User: The target is early protein GP17 from Picovirinae, possibly just one domain of it: MNNYQLTIKEVLYIIKTSRNYGKKSSAKLHTITVKELITDVLNLKYTIDIILTELNSVDRVKMNNYMLAILEAVEYIEDTQEIISSLSNKDTSAKGLSKLPKPRLVEIFLRLENLMYRIEDILEVTNND

The starting design is a 94-residue minibinder: DERQRLLDELSFGVFATGHDVQQELTSRILDDDLDDEREEAAERTASRIFKAGVEFIRDAMRMVEAGHSASDLLDAFADFLRFVVRELEELDRR

Here is the predicted structure of the unmutated complex.
């Protein structure tokens, strides 16, 4: 058994911590530079990608059917690459993002933030039981 | 309690560190007009640093649950910061 895998409780803590950091930062979305917004988008993307990767690696042999259904629901969530690609002409790099108008970068950020909220909501069902 | 507050502060620090790293790398990519190979190396470095940060948070949560000292938490965070420095130095050599 791999003791280095994240638990759902640990994922929820990571999400909540990222959200608290982001709230202090995102309060300035209308005044920050495009470079800072690109930075924020990429930070959020990496955080979500790591969370989704870790959730996909959880040992499912010992999980009941309720937990498996919850994790399957997470797998059907639109991923970060799909969100960014739909708004960036498929160039998801910092240079690609630098070509977008600022309102488009804000939309990408907000959709990534909403994705993290949806993951949290799904996982909270298991944590409250 | 005091241990939980330290965990929260260090975990917030992980995201602050990740932000500072990404801000520096994004500035290099855009301001220095790095070629695709160098941009990809910077992006992979950022990804590894974010992953190490998540691994620190996981480990720190487990240390608190196991009753580890504040000194143990600070030592683990220092190891994370040393990893960040090493990754950035490795990137600079390329």
């Amino acid at each position: 058994m791999n003791n280095y895998q994240l638990t759902i409780k640990e994922v929820l803590y990571i999400i909540k911590t990222s959200r608290n950091y982001g709230k202090k930062s995102s309060a300035k979305l209308h005044t920050i530079t495009v470079k800072e917004l690109i930075t924020d988008v990429l930070n959020l993307k990496y955080t979500i990608d790591i969370i989704l990767t870790e959730l996909n690696s959880v040992d499912r042999v010992k999980m009941n059917n309720y937990m498996l259904a919850i994790l399957e629901a997470v797998e059907y969530i639109e991923d970060t690459q799909e969100i960014i690609s739909s708004l960036s002409n498929k160039d998801t790099s910092a240079k690609g993002l630098s070509k977008l108008p600022k309102p488009r970068l804000v939309e990408i950020f907000l959709r990534l933030e909403n994705l993290m909220y949806r993951i949290e909501d799904i996982l909270e069902v298991t944590n409250n039981d | 309690d005091e241990r939980q507050r330290l965990l929260d502060e260090l975990s917030f620090g992980v995201f602050a560190t990740g932000h500072d790293v990404q801000q520096e790398l994004t500035s290099r990519i855009l301001d220095d007009d790095l070629d695709d190979e160098r941009e990809e190396a910077a992006e992979r470095t950022a990804s590894r640093i974010f992953k190490a940060g998540v691994e620190f948070i996981r480990d720190a949560m487990r240390m608190v649950e196991a009753g580890h000292s504040a000194s143990d938490l600070l030592d683990a965070f220092a190891d994370f910061l040393r990893f960040v420095v090493r990754e950035l130095e490795e990137l600079d050599r390329r």

Where do they meet?

Model: Along a mostly helical surface of the target. The binder's first helix runs past target Tyr13, Thr17, Tyr21, Glu36 and Thr39. Its second helix covers target Tyr46 and Ile50 and reaches Lys9 and Glu10. The connecting loop and the helix ends beside it gather around target Lys95.

All structures and binding changes here are computed, not measured. Each step makes swaps in the parent sequence, meaning the best design so far, and is compared with it.

User: Predict the consequence of Ser11Tyr + Phe12Gln for target engagement.

Model: Probably much weaker engagement. In the binder's first helix, Ser11 hydrogen-bonds to target Tyr13; tyrosine lies against Tyr13 and Thr17 without that bond. Gln12 gives up phenylalanine's packing against target Tyr21 and Lys24. Binder Leu7 and Ile57 also lose target Tyr13, suggesting crowding around that ring, though neither swap is isolated.

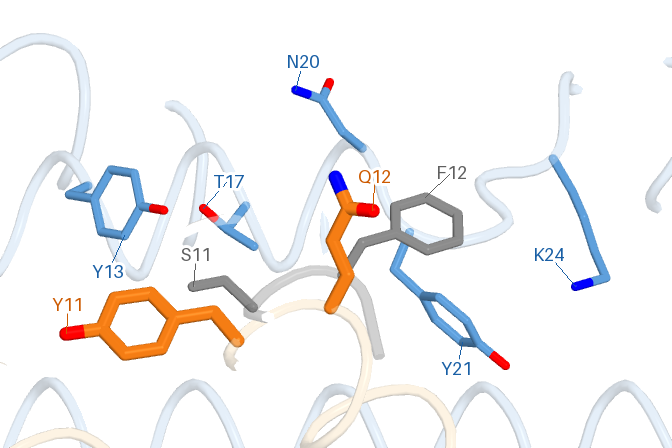
Ser11Tyr + Phe12Gln, with old side chains in gray, new ones in orange, and target residues including Tyr13, Thr17 and Tyr21 in blue. Each close-up shows one of several predicted models, with close polar atoms joined by dashes; the text follows the consensus of the predictions, so the two can differ.

User: Would Phe15Glu + Leu34Arg be predicted to bind more weakly than the parent sequence, or more strongly?

Model: More weakly, most likely. Binder Phe15 rests on target Thr17, Ser18 and Tyr21, while glutamate keeps only Thr17. In the loop, Arg34 loses the backbone hydrogen bond to target Lys95. New salt bridges elsewhere apparently cannot make up for the lost aromatic packing and loop contact.

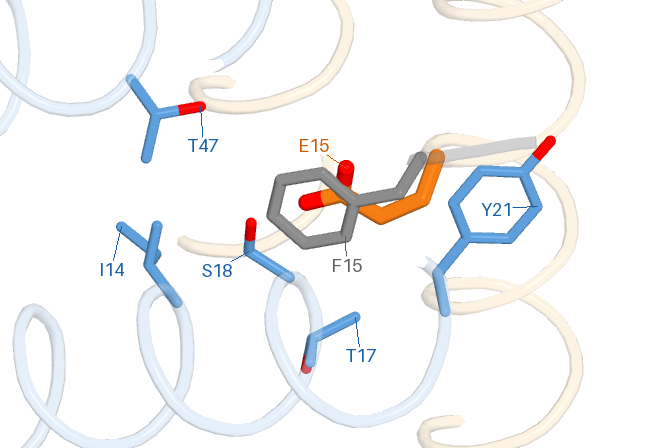
Phe15Glu beside target Thr17, Ser18 and Tyr21.

User: Is Asp8Tyr + Phe12Lys modelled as a stronger or weaker binder than the parent sequence?

Model: Weaker, by prediction. Tyr8 only grazes target Tyr13, to which aspartate hydrogen-bonds, and binder Ser11 loses its hold on that ring too. Lys12 keeps target Tyr21 but not Lys24. The lost bonds to Tyr13 are a plausible cause.

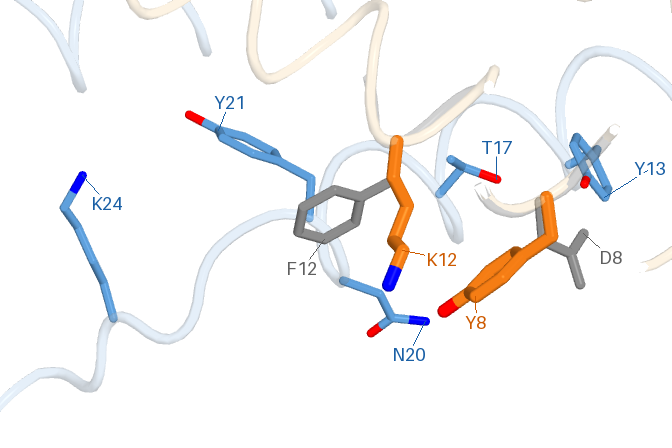
Asp8Tyr + Phe12Lys near target Tyr13, Asn20, Tyr21 and Lys24.

User: Classify the effect of Phe12Val + Arg86Asp on binding as increased, decreased or unchanged.

Model: Increased, in the prediction, so this becomes the parent sequence. Val12 merely brushes target Thr17 and Tyr21, where phenylalanine lies against Tyr21 and Lys24. Position 86, in the binder's third helix, has no lasting target contact either way. The contacts do not explain the gain, but the ring at 12 appears dispensable.

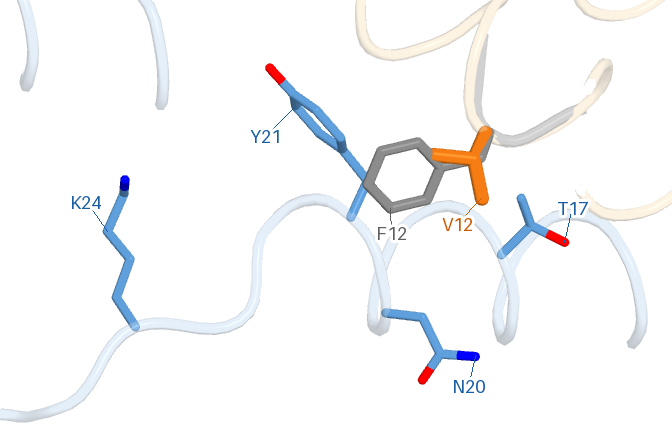
Phe12Val beside target Thr17, Tyr21 and Lys24.

User: Does Ala16Ile + Ala46Gln improve computed binding?

Model: No, it is predicted to be roughly neutral. Binder position 16 still touches target Tyr21, and binder position 46, in the second helix, still touches target Tyr46. The larger side chains find no new partners of their own, and neither is kept.

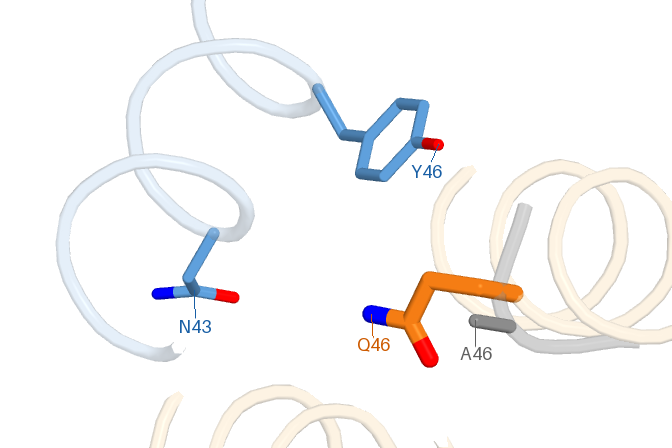
Ala46Gln beside target Asn43 and Tyr46.

User: Which better describes the prediction for Val12Leu + Glu43Ser: a stronger binder than the parent sequence, or a weaker one?

Model: Neither; its modelled binding is equivalent. Leu12 reaches further than valine, settling against target Thr17, Asn20, Tyr21 and Lys24. In the second helix, Ser43 keeps a faint touch on target Tyr46 and loses those on Ser93 and Ala94. The extra packing brings no net gain, so the parent sequence stays.

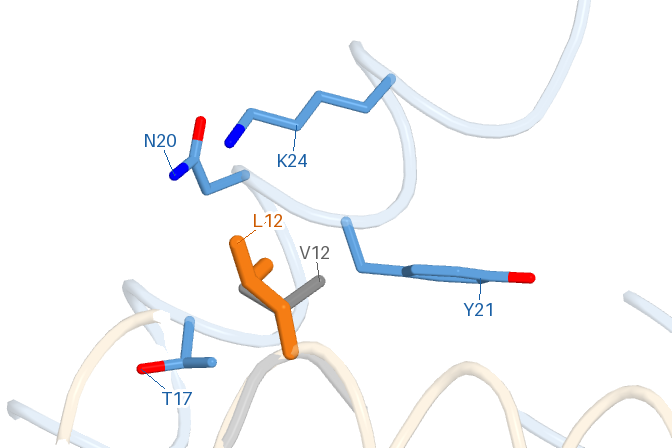
Val12Leu among target Thr17, Asn20, Tyr21 and Lys24.

User: Predict what Val12Arg + Arg58Ala does to target engagement.

Model: Probably no change. Arg12 skims target Thr17 and Tyr21 much as valine does. In the second helix, Ala58 loses arginine's hydrogen bond to the backbone of target Tyr4 and its packing with Tyr4 and Leu6. Those contacts seem to contribute little here. Neither swap carries forward.

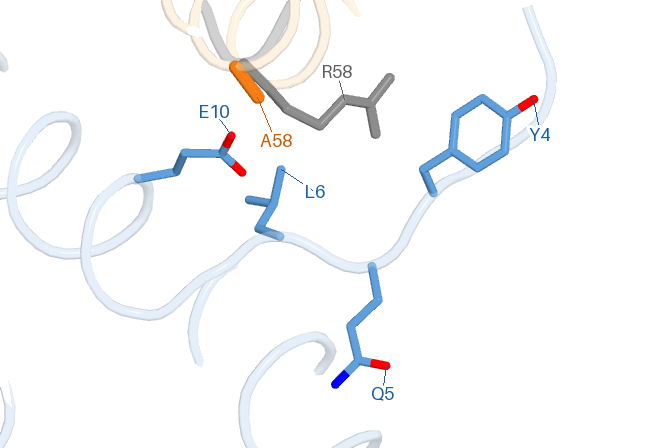
Arg58Ala near target Tyr4, Leu6 and Glu10.

User: Would Arg5Glu + Ile29Val be expected to bind more weakly than the parent sequence, or more strongly?

Model: Probably neither; roughly equal, so the parent sequence stands. The charge reversal at binder position 5 involves no stable target contact. Late in the first helix, the shorter Val29 keeps target Lys95 but loses Ala94. Binder Glu39 gains a hydrogen bond to target Ser93, which may compensate.

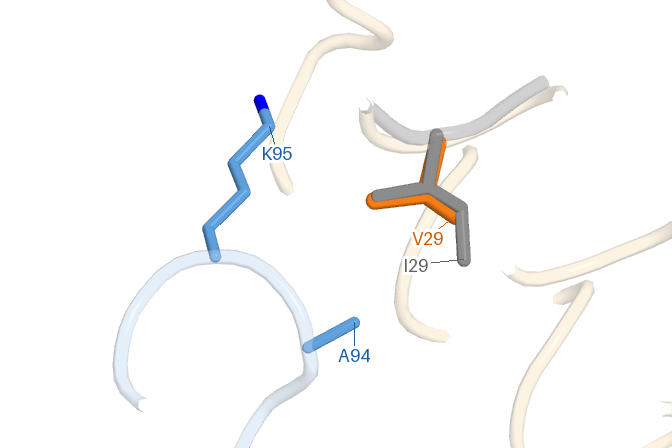
Ile29Val beside target Ala94 and Lys95.

User: Is Thr26Val + Asp33Glu predicted to be a stronger or weaker binder than the parent sequence?

Model: Neither; it is computed to be about on par and is not kept. Valine, shaped like threonine, preserves the first helix's contact with target Ile38. In the loop, Glu33 loses aspartate's salt bridge to target Lys95, but binder Glu39 forms one, perhaps standing in for it.

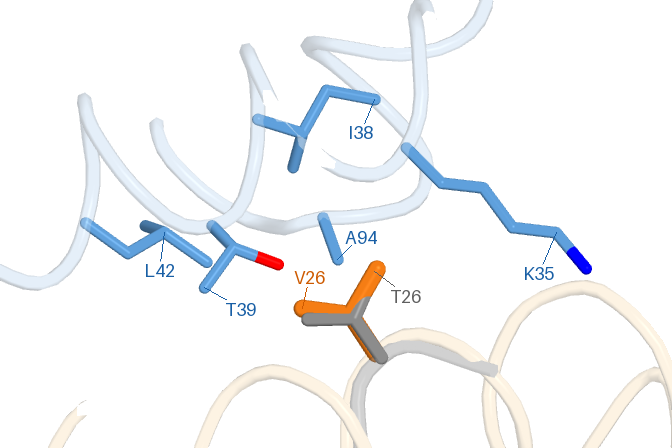
Thr26Val near target Ile38, Thr39 and Leu42.

User: Classify the effect of Ala42Phe + Val54Gly on binding: increased, decreased or unchanged?

Model: Increased, by a large predicted margin, and both second-helix swaps join the parent sequence. Position 42 has no persistent target contact before or after, and Gly54 largely gives up valine's contact with target Ile50.

The gains appear elsewhere. Binder Arg58 leaves target Tyr4 and Leu6 to lie against Glu10 and form a salt bridge with Glu54, and the backbone of binder Glu43 hydrogen-bonds to target Tyr46. The helix may seat differently with its bulk redistributed, but neither swap can be credited alone.

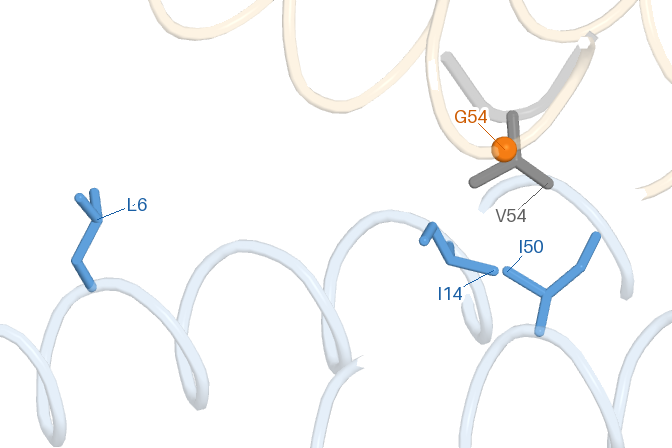
Val54Gly near target Leu6, Ile14 and Ile50.

User: Does Ala16Val + Leu34Met improve modelled binding?

Model: No, it makes predicted binding worse. Val16 still meets target Tyr21, and Met34 retains the backbone hydrogen bond to target Lys95. That lysine's salt bridge passes from binder Asp33 to Glu39, but the same exchange accompanies a neutral result with Thr26Val + Asp33Glu, so the contacts leave this loss unexplained.

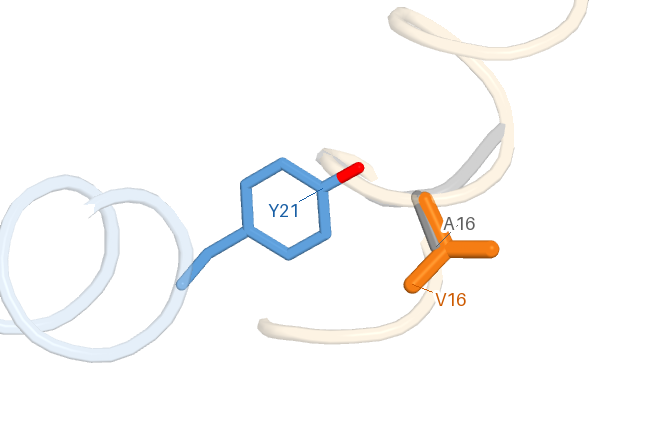
Ala16Val beside target Tyr21.

User: Which better describes the prediction for Leu7Pro + Phe50Val: a stronger binder than the parent sequence, or a weaker one?

Model: A far weaker one, as modelled. Pro7 nearly loses leucine's contact with target Tyr13, and proline, lacking a backbone NH, may disturb the first helix. In the second, Phe50 spans target Asn43, Tyr46 and Ile50, whereas valine reaches only Tyr46. Binder Glu39 and Glu43 also lose hydrogen bonds. Either swap could be responsible.

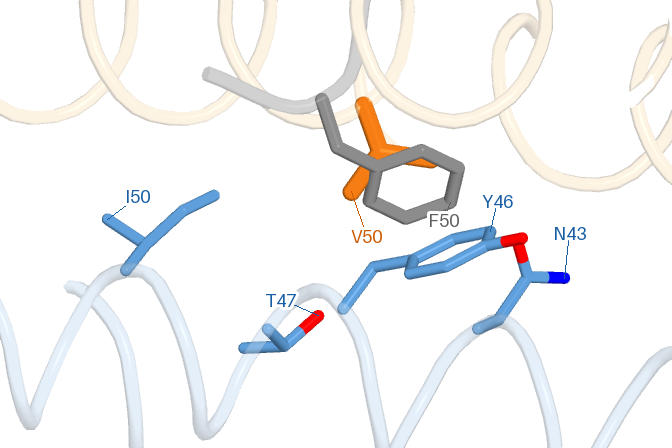
Phe50Val beside target Asn43, Tyr46 and Ile50.

User: Predict the consequence of Leu30Gln + Asp33Glu for target engagement.

Model: Probably weaker engagement. Binder Leu30 nestles against target Ala94, Lys95 and Ser98; glutamine instead touches Lys35 and hydrogen-bonds to Ser98. Target Lys95 also loses its salt bridge with binder position 33 and its bond to the Leu34 backbone, though it pairs with Glu39. Since Asp33Glu is tolerated in an earlier pairing, losing the nonpolar leucine seems the likelier cause.

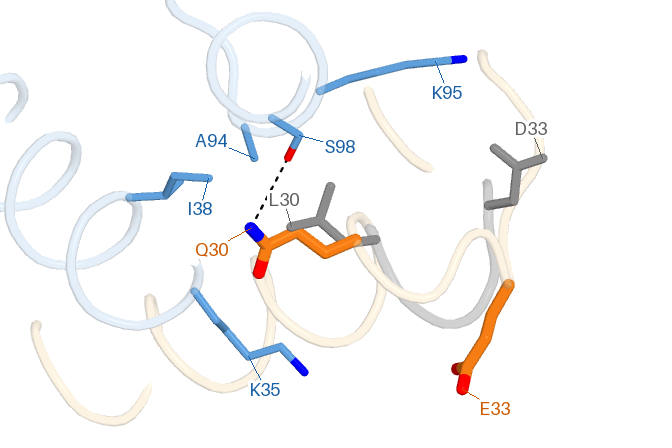
Leu30Gln + Asp33Glu near target Lys35, Ala94, Lys95 and Ser98.

User: Would His19Arg + Gln23Met be predicted to bind more weakly than the parent sequence, or more strongly?

Model: Most likely neither, and the parent sequence is unchanged. Both first-helix positions give up hydrogen bonds to target Glu36. In exchange, Arg19 keeps target Tyr21, reaches Asn43 and forms a salt bridge with Asp40, while Met23 lies along target Glu36 and Thr39. This acidic patch seems to accept either arrangement.

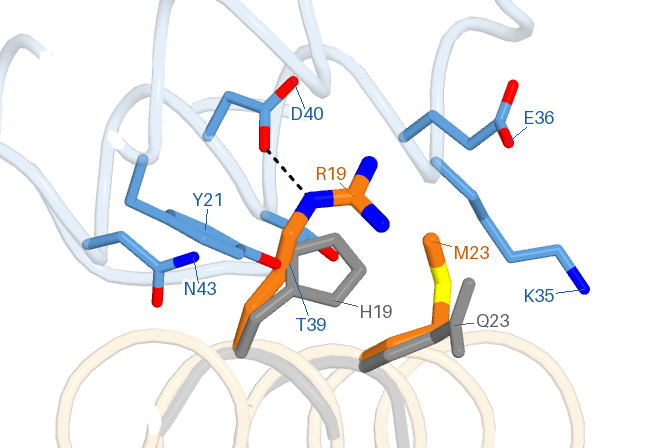
His19Arg + Gln23Met near target Tyr21, Glu36, Thr39 and Asp40.

User: Is Ser11Glu + Leu34Glu expected to be a stronger or weaker binder than the parent sequence?

Model: Much weaker, by prediction. Glu34 preserves the loop's backbone bond to target Lys95. Glu11 touches target Tyr13 and Thr17 but lacks serine's hydrogen bond, and binder Ile57 loses Tyr13. This echoes the step with Ser11Tyr, suggesting that position 11 suits a small hydrogen-bonding side chain.

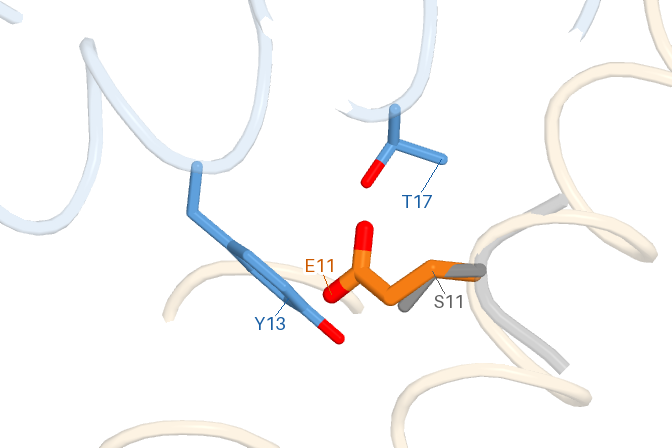
Ser11Glu beside target Tyr13 and Thr17.

User: Classify binding after Glu39Pro + Glu43Leu as increased, decreased or unchanged.

Model: Decreased, in the prediction. Early in the second helix, Glu39 hydrogen-bonds to the backbone of target Ala94 and Lys95. Proline's side chain cannot make such bonds and loses contact, and binder Leu30 slips off Lys95 too. Leu43 still touches target Ser93, but its backbone no longer bonds to Tyr46. The missing polar contacts plausibly account for the drop.

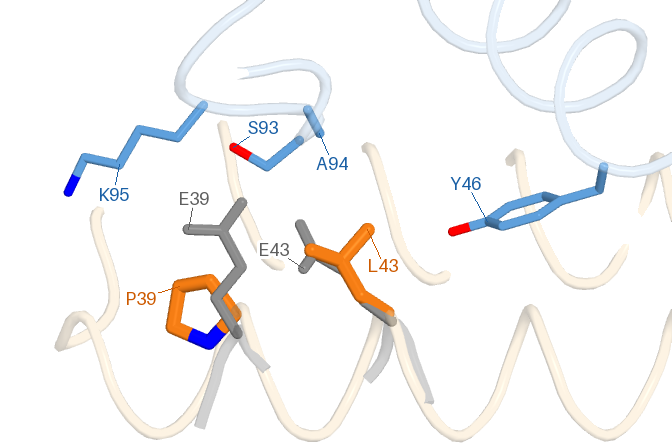
Glu39Pro + Glu43Leu near target Tyr46, Ser93, Ala94 and Lys95.

User: Does Glu43Tyr + Ala46Ser improve predicted binding?

Model: No, binding is expected to worsen. Tyr43 stays against target Ser93 and bonds to the backbone of Ala94, but its own backbone loses the bond to target Tyr46. Binder Ser46 touches that ring as alanine does, though its hydroxyl may suit an aromatic surface less well. The two effects cannot be separated.

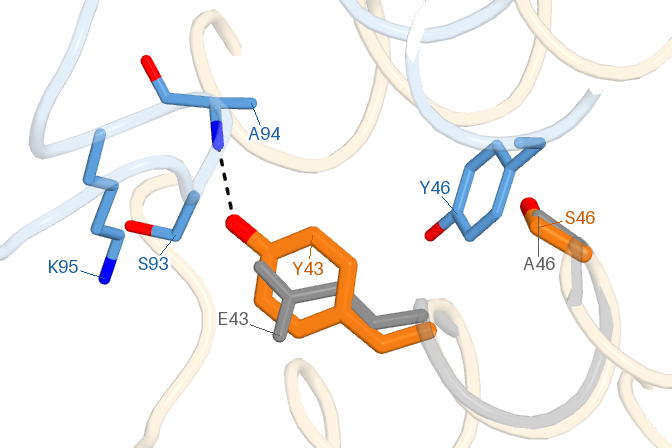
Glu43Tyr + Ala46Ser near target Tyr46, Ser93 and Ala94.

User: Which better describes the prediction for Glu39Lys + Arg58Asn: a stronger binder than the parent sequence, or a weaker one?

Model: A much weaker one, as computed. Lys39 loses glutamate's bonds to the target backbone and puts a positive charge beside target Lys95. Binder Ile29, Leu30 and Asp33 all lose that lysine, consistent with repulsion. Asn58 stays against target Glu10 but trades the salt bridge with Glu54 for a hydrogen bond, which may add to the cost.

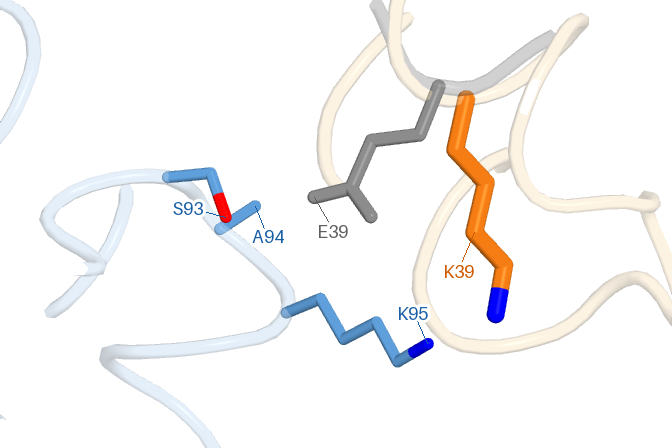
Glu39Lys beside target Ser93, Ala94 and Lys95.

User: Predict how Phe15Arg + Phe50Val affects target engagement.

Model: Probably far weaker engagement. Arg15 hydrogen-bonds to target Thr47 but abandons phenylalanine's packing across Thr17, Ser18, Tyr21 and Thr47. Val50 again retains only target Tyr46, and binder Ser11 loses its bond to target Tyr13. Every variant lacking either ring fares worse, suggesting that both matter, although neither is changed alone.

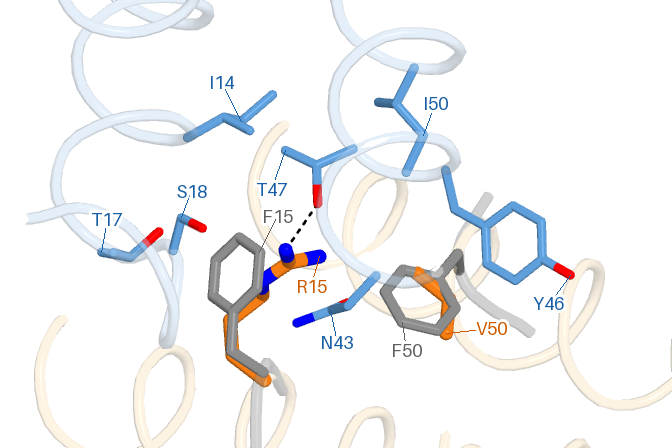
Phe15Arg + Phe50Val among target Thr17, Ser18, Tyr46, Thr47 and Ile50.

User: Which design is best overall?

Model: The one carrying Phe12Val + Ala42Phe + Val54Gly + Arg86Asp, predicted to bind far better than the start, with a confidently modelled interface: DERQRLLDELSVGVFATGHDVQQELTSRILDDDLDDEREEAFERTASRIFKAGGEFIRDAMRMVEAGHSASDLLDAFADFLRFVVDELEELDRR

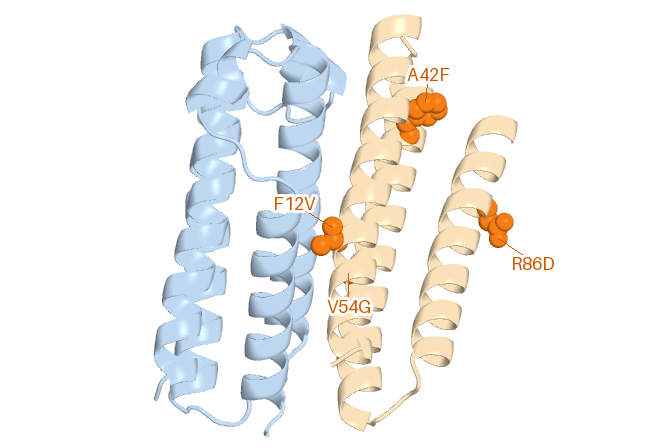
The final complex, with the target in pale blue, the binder in pale orange and side chains that differ from the start as orange spheres.

User: What does this target want from a binder?

Model: The predictions favor broad aromatic side chains at binder positions 15 and 50, with phenylalanine covering the target surfaces around Tyr21 and Tyr46, respectively. Around target Tyr13, they favor the binder's small Ser11 and Asp8 for hydrogen bonds, with nonpolar Leu7 and Ile57 alongside. Target Lys95 is best met by binder Leu30, an acidic partner such as Asp33, and Glu39 bonding to the target backbone.

They also favor Val12 with Asp86, and Phe42 with Gly54, the latter pair accompanied by a salt bridge from binder Arg58 to target Glu54. Neither pair adds direct packing, so the benefits may be indirect. Binder positions 12, 19, 23, 26 and 29 appear to allow some variety.

The predictions argue against larger side chains at 11, charge at 15, a smaller side chain at 50, a polar one at 30, proline at 7 or 39, and positive charge beside target Lys95. Because every step changes two residues, each preference for a single position remains an inference.